Our target was a bacterial NUDIX hydrolase: MNASAGVLMYRRGEEGIEVLLVHPGGPFWRRKDDGAWSVPKGLIEPGEDPDVAARREFEEEIGTPAAGDLLRLGTVRQSGGKVVEAFALEGDADATGISGGGTVEVEWPRGSGRILSFPEVDRAAWLTLPQARVKMLASQRPFLDRLEAHLRA

The starting nanobody, numbered sequentially along its chain, was: QVQLVESGGGLVQAGGSLRLSCAASGFTGDNYLIGWYRQAPGKQRELVAAIYTDGSTLYADFVEGRFTISRGNAKNTVYLQMNSLSVEDTAVYYCATLYMPSTDDYKEYWGQGTQVTVSS

Computed backbone of the complex, before any changes:
């Protein structure tokens, strides 16, 4: 149903390739680190191409334009059934102090009038590929494999 | 597959007590919230109680202090202790959950229900 697109920004660091990931905000994830991080991403709008959505969402969440040539990394399916498409981009961005991307609001319990409201992203970080394999959502880890494969080619 | 299984319903005399259980399975980790609803014959399903990740609770007004929602020692189980039951509490009781595998991805799931019957 709903599909999201995102940019996996990478750079060459002293310890190898690093990727920029974000951590979700809110009461479900506040105290979780391993397996909690994701590419900066968001919903594709009606009529919007996935690569355009990916750049737009990256800038909204990180504050730096996602300019340059994108490499398609394809899609993954998350455990809730949501499809995420990612694009790799070589670049750099300041990850410190990131708390962007707006808020998530959901009514729960249904019919209560109570709205849970929390930030979409509470922090960002540059992580080496080994670190990213530990911290990233399991469903998104294939993006790291695909990035690595393309960089070796 | 996410599944919610209610148990603990049954027949009880007015003034008595029951303890309902909701066992949750198929979730990745503990990124979910659980609440209780009920539906009496000919009536709409209504909220009874919910518990949030910070341990705070919400009760419907009709509970009037008689019910207590709590988490079990295993994080995948939530209880509803129901005391001072009256005939008006007769209903099918459902657990429901909000599951969030990531920030912008959430799903609602419902159990099949357990019957509570209060006789006078």
């Amino acid at each position: 149903m709903n599909a999201s697109a995102g940019v996996l920004m990478y750079r060459r660091g002293e310890e190898g390739i690093e990727v920029l990931l974000v951590h979700p905000g809110g009461p479900f994830w506040r105290r979780k680190d391993d397996g909690a991080w994701s590419v900066p991403k968001g919903l594709i709008e009606p009529g919007e191409d996935p690569d355009v959505a990916a750049r737009r969402e990256f800038e909204e969440e990180i504050g730096t334009p996602a300019a340059g040539d994108l490499l398609r990394l394809g899609t993954v399916r998350q455990s809730g059934g949501k499809v995420v498409e990612a694009f790799a981009l070589e670049g750099d961005a300041d990850a410190t102090g990131i708390s962007g991307g707006g808020t998530v609001e959901v009514e729960w319990p249904r019919g209560s009038g109570r709205i849970l409201s929390f930030p979409e992203v509470d922090r960002a970080a540059w992580l080496t590929l080994p670190q990213a394999r530990v911290k990233m959502l399991a469903s998104q880890r294939p993006f790291l494999d695909r990035l690595e494969a393309h960089l070796r080619a | 597959q996410v599944q919610l299984v209610e148990s603990g319903g049954g027949l009880v005399q007015a003034g008595g007590s029951l303890r309902l259980s909701c066992a949750a399975s198929g979730f990745t980790g503990d990124n979910y919230l659980i609440g209780w609803y009920r539906q009496a014959p000919g009536k709409q399903r209504e909220l009874v109680a919910a518990i949030y990740t910070d341990g705070s609770t919400l009760y419907a007004d009709f509970v009037e202090g008689r019910f207590t929602i709590s988490r079990g020692n295993a994080k995948n189980t939530v209880y509803l202790q129901m005391n001072s039951l009256s005939v008006e509490d007769t209903a099918v009781y459902y657990c429901a959950t909000l599951y969030m595998p990531s920030t912008d991805d959430y799903k609602e799931y419902w159990g099949q229900g357990t019957q509570v019957t209060v006789s006078s």

Every structure and outcome here was computed rather than measured, so real binding may differ.

## Candidate 1

We began with T53A and M100E. The binder's Thr53, in CDR2, only grazed target Pro27, while Met100, in CDR3, rested against Phe28 and Phe118. The pair was predicted to weaken binding. No reliable binding arrangement emerged; a charge between those aromatic rings may have been costly, though neither replacement was tested alone.

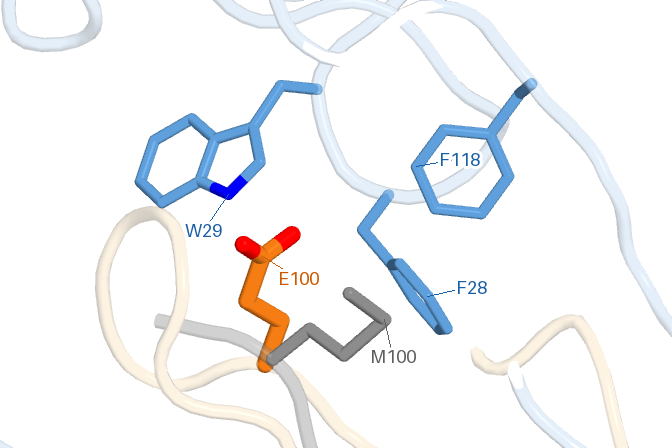
M100E near target Phe28, Trp29 and Phe118, with the old side chain gray, the new one orange and target residues blue. In every panel, a dashed line is a polar contact in that particular model; some don't hold up in repeat predictions, and the text doesn't count them.

## Candidate 2

Next came G29Y, P101L and T103P. Gly29, in CDR1, had no stable partner. In CDR3, Pro101 brushed target Trp29, Ser79, Gly80 and Leu137, and Thr103 touched Pro24 and hydrogen-bonded to Glu120's backbone. Computed binding held level, so the starting design stayed. Pro103 met target Pro24, Trp29 and Leu137, but Tyr29 found no steady contact and Met100 left Phe118. Perhaps gains and losses cancelled.

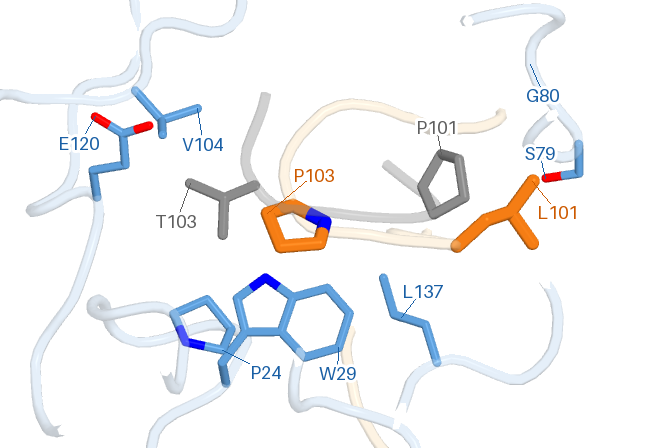
T103P and P101L with target Pro24, Trp29, Ser79, Glu120 and Leu137.

## Candidate 3

N31D and I34Y both fell in CDR1. Asn31 had touched target Trp29 and hydrogen-bonded to Lys32, while Ile34 hardly reached Trp108. Predicted binding was about the same, and neither was kept. Asp31 formed salt bridges with target Arg30 and Arg31, possibly offset by binder Asp30 losing its bridge to Lys32. Tyr34 remained marginal.

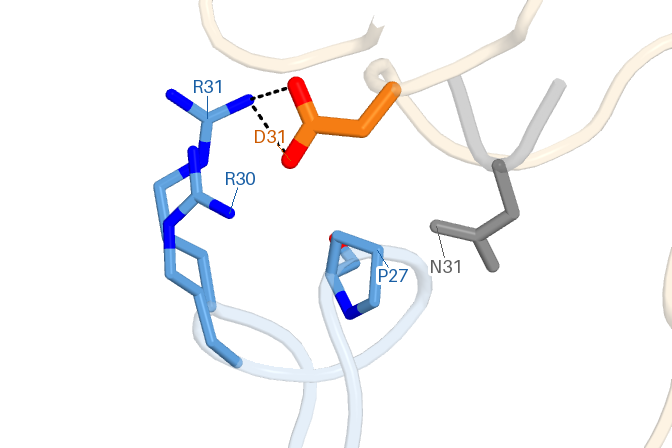
N31D near target Pro27, Arg30 and Arg31, with the old binder overlaid on the new pose.

## Candidate 4

What about Y99D with E108D? In CDR3, Tyr99 skimmed target Ser79, and Glu108 made a salt bridge with Arg110. Computed binding went down. The nanobody could not be placed reliably, so contacts could not explain which replacement hurt.

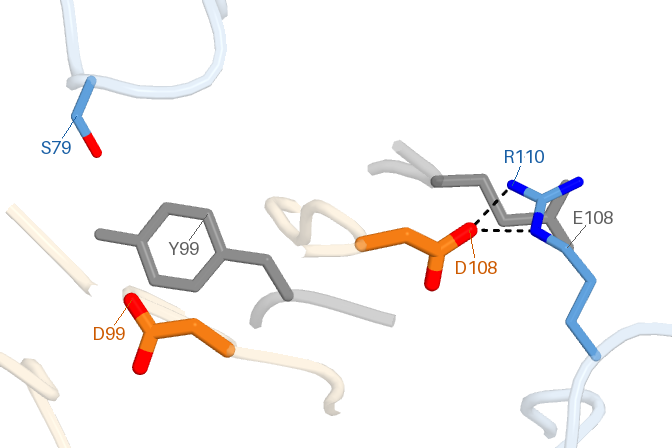
E108D and Y99D with target Ser79 and Arg110.

## Candidate 5

A50F and E108T changed Ala50, in CDR2 against target Pro109, and Glu108, the partner of target Arg110. Computed binding fell sharply, and the complex became uncertain. Phenylalanine may have crowded a small space, and threonine had no charge to offer the arginine; either could have contributed.

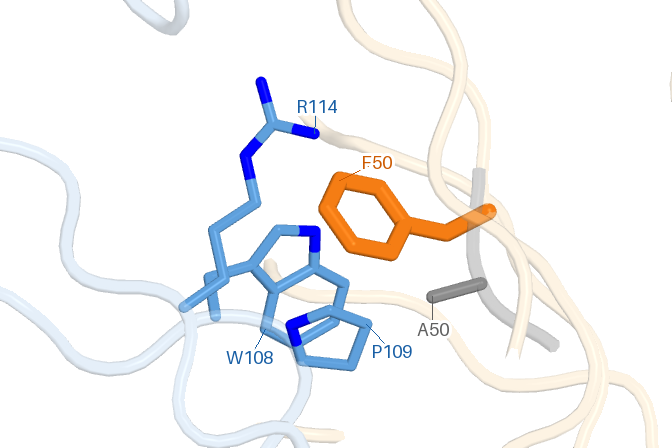
A50F with target Trp108, Pro109 and Arg114.

## Candidate 6

D104L came alone. Asp104, in CDR3, bridged target Lys41 and Lys82 but also sat near the like-charged Glu120. This replacement was predicted to weaken binding, and gave no dependable structure. The attraction to the lysines had probably outweighed any repulsion from the glutamate.

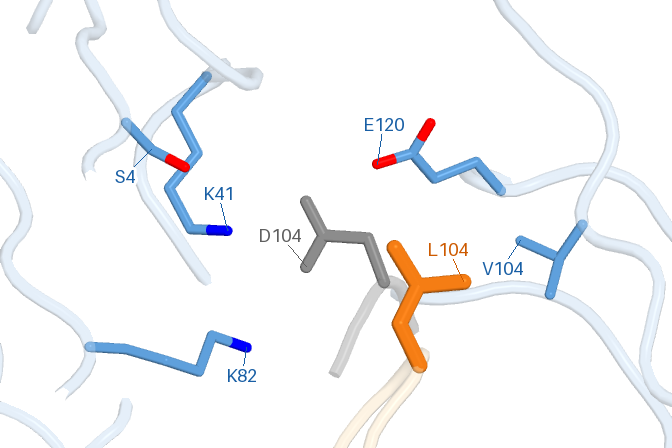
D104L among target Lys41, Lys82 and Glu120.

## Candidate 7

Still on the starting design, we came to L58H, T103P and E108D. Leu58, in CDR2, lay against target Pro109 and Arg114, Thr103 against Pro24 and Glu120, and Glu108 paired with Arg110. Computed binding went up, making this the best design so far.

His58 kept its neighbours and added a hydrogen bond to Arg114. Pro103 exchanged Glu120 for the nonpolar Trp29 and Leu137, and Asp108 preserved the salt bridge. No single replacement could take the credit, but the tolerance of Asp108 cast suspicion on Y99D in candidate 4.

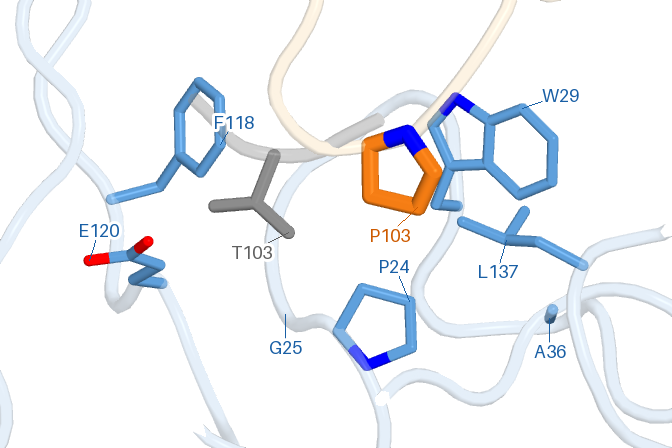
T103P with target Pro24, Trp29, Glu120 and Leu137.

## Candidate 8

From that design came P103Y and D108E. Pro103 had nestled among target Pro24, Trp29 and Leu137, with Asp108 bridging to Arg110. Together they were predicted to weaken binding greatly. Glu108 kept the bridge, while Tyr103 reached many target residues, hydrogen-bonding to Glu61 and Lys41's backbone. Its bulk may have disturbed the loop, since binder Ser102 lost Leu137 and Asp104 lost Gln78.

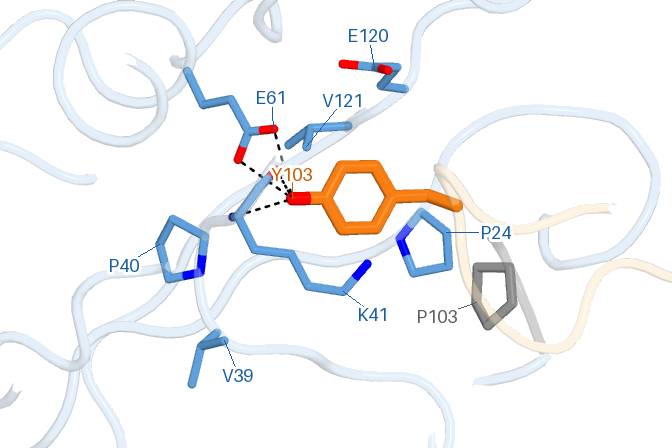
P103Y with target Pro24, Lys41, Glu61 and Glu120.

## Candidate 9

L33P replaced a CDR1 leucine that leaned on target Phe28 and Trp108. Here computed binding dropped. Proline kept both contacts, but the binder lost Asp30's bridge to Lys32, Tyr37's packing against Arg110 and Tyr52's hydrogen bond to Trp108. Proline's constrained backbone plausibly shifted its surroundings.

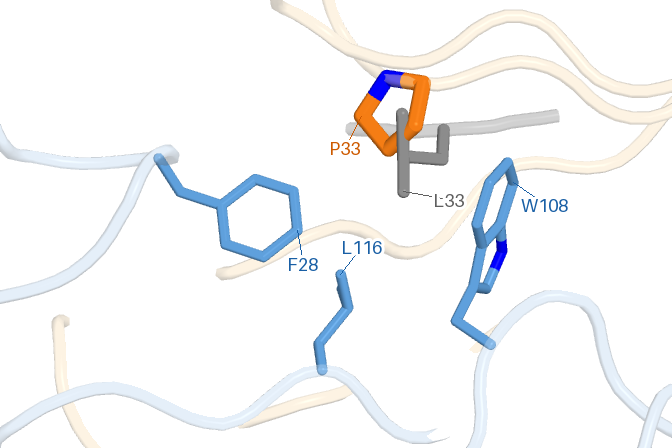
L33P with target Phe28, Trp108 and Leu116.

## Candidate 10

M100F revisited the methionine beside target Phe28 and Phe118, whose backbone hydrogen-bonded to Trp29. It was predicted to strengthen binding and was carried forward. Phe100 retained those contacts, and its rigid ring probably suited the aromatic patch better. Elsewhere, binder Asp105 gained a bond to Gly81's backbone, while His58 lost its bond to Arg114.

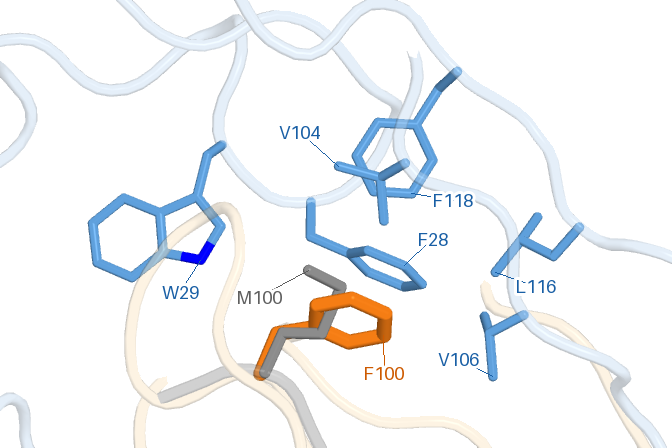
M100F with target Phe28, Trp29 and Phe118.

## Candidate 11

D105E lengthened a CDR3 side chain that hydrogen-bonded to the backbone of target Gly80 and Gly81. Computed binding scarcely moved, and Asp105 stayed. Glutamate added bonds to target Gln78 and Lys82's backbone; perhaps these merely repaid the cost of shedding water and ordering a longer chain.

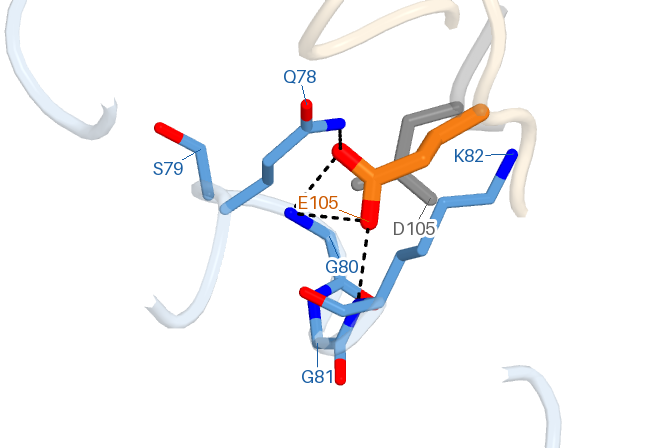
D105E beside target Gln78 through Lys82.

## Candidate 12

L33W, L98Y and S102F introduced three aromatic side chains. Leu33 had touched target Phe28 and Trp108. In CDR3, Leu98 met Val106 and Trp108, and Ser102 touched Leu137 and hydrogen-bonded to Gln78. The trio was predicted to weaken binding. Trp33 and Tyr98 both left target Trp108 for Arg110, and Phe102 contacted Pro24, Ser38 and Leu137 but gave up the hydrogen bond. With Phe100 also losing Phe118, crowding seemed likely.

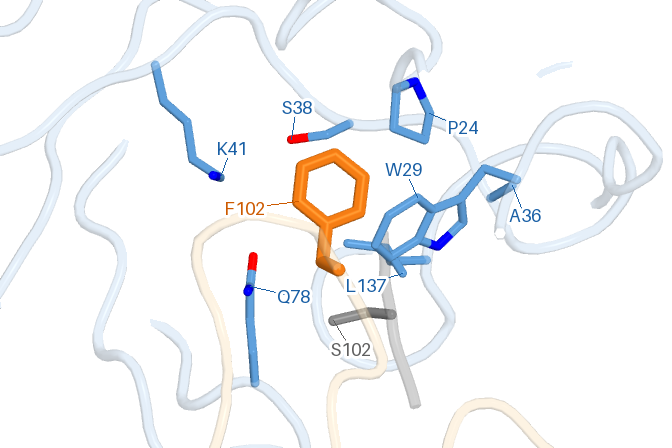
S102F with target Pro24, Ser38, Gln78 and Leu137.

## Candidate 13

Y52V took us back to CDR2, where Tyr52 lay against target Trp108 and hydrogen-bonded to its backbone. Computed binding went down steeply. Valine made no lasting contact, presumably being too short, and it lacked the hydroxyl. Neighbouring Thr53 also lost target Phe28.

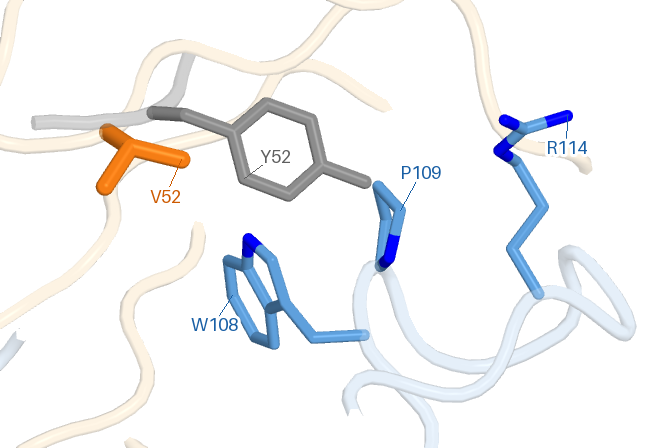
Y52V with target Trp108, Pro109 and Arg114.

## Candidate 14

Two familiar replacements now appeared together, G29Y and D105E. Binder Gly29 still lacked a steady partner, and Asp105 held the backbone of target Gly80 and Gly81. This combination was predicted to strengthen binding greatly, and became the best design so far.

Tyr29 now settled against target Phe28 and Trp29, while Glu105 repeated its bonds from candidate 11. Since D105E alone had changed little, the new aromatic contact probably mattered, possibly with help from Glu105. Tyr29 had found no such partners in candidate 2, so its value apparently depended on the surrounding sequence.

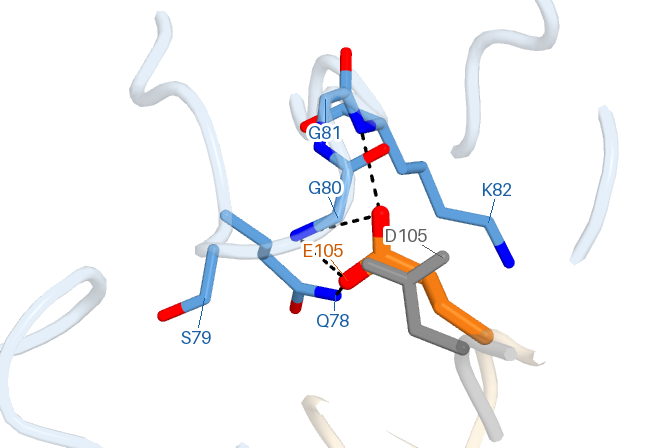
D105E with target Gln78, Gly80, Gly81 and Lys82.

## Candidate 15

T28L altered a CDR1 threonine whose backbone hydrogen-bonded to target Lys32. Computed binding was essentially unchanged, so Thr28 remained. Leucine kept that bond and touched target Trp29, suggesting that this side chain mattered little.

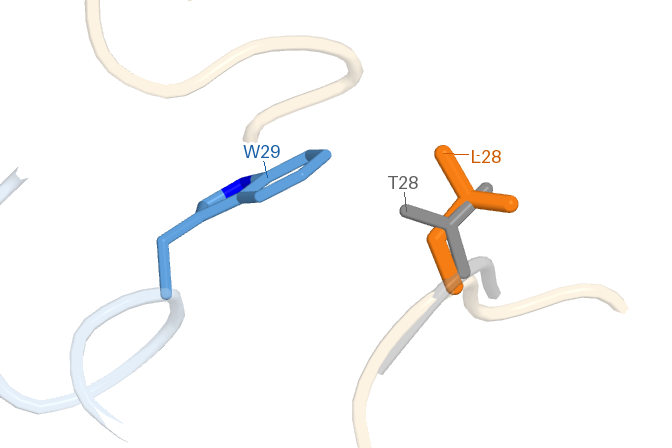
T28L beside target Trp29.

## What the predictions favored

The best design overall was candidate 14, carrying G29Y, L58H, M100F, T103P, D105E and E108D, with computed binding far above the start: QVQLVESGGGLVQAGGSLRLSCAASGFTYDNYLIGWYRQAPGKQRELVAAIYTDGSTHYADFVEGRFTISRGNAKNTVYLQMNSLSVEDTAVYYCATLYFPSPDEYKDYWGQGTQVTVSS

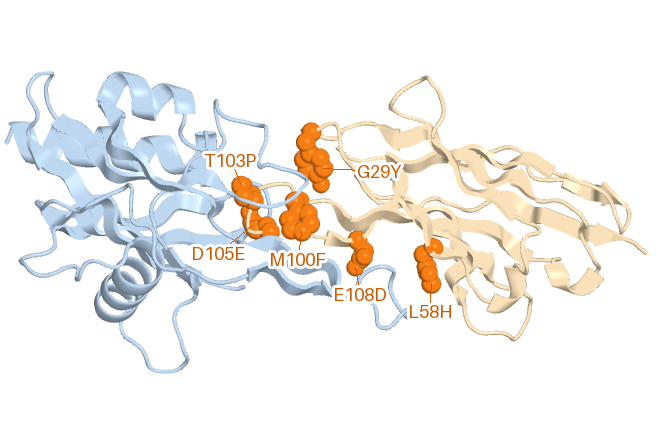
The final complex, with the target pale blue, the binder pale orange and side chains that differ from the start as orange spheres.

So what did this target want? The predictions favored aromatic binder residues at 29 and 100, covering target Phe28, Trp29 and Phe118. Around target Trp108 they favored keeping Tyr52, together with Leu33, Leu98 and a small Ala50, while His58 lay against target Arg114.

In CDR3, they favored a compact Pro103 and three acidic side chains: Asp104 for target Lys41 and Lys82, Glu105 for Gln78 and the backbone from Gly80 to Lys82, and Asp108 for Arg110.

They disfavored valine at binder position 52, proline at 33 and leucine at 104. Less certainly, because these came in combinations, they disfavored negative charge at 99 or 100, losing it at 108, and large rings at 33, 50, 98, 102 or 103.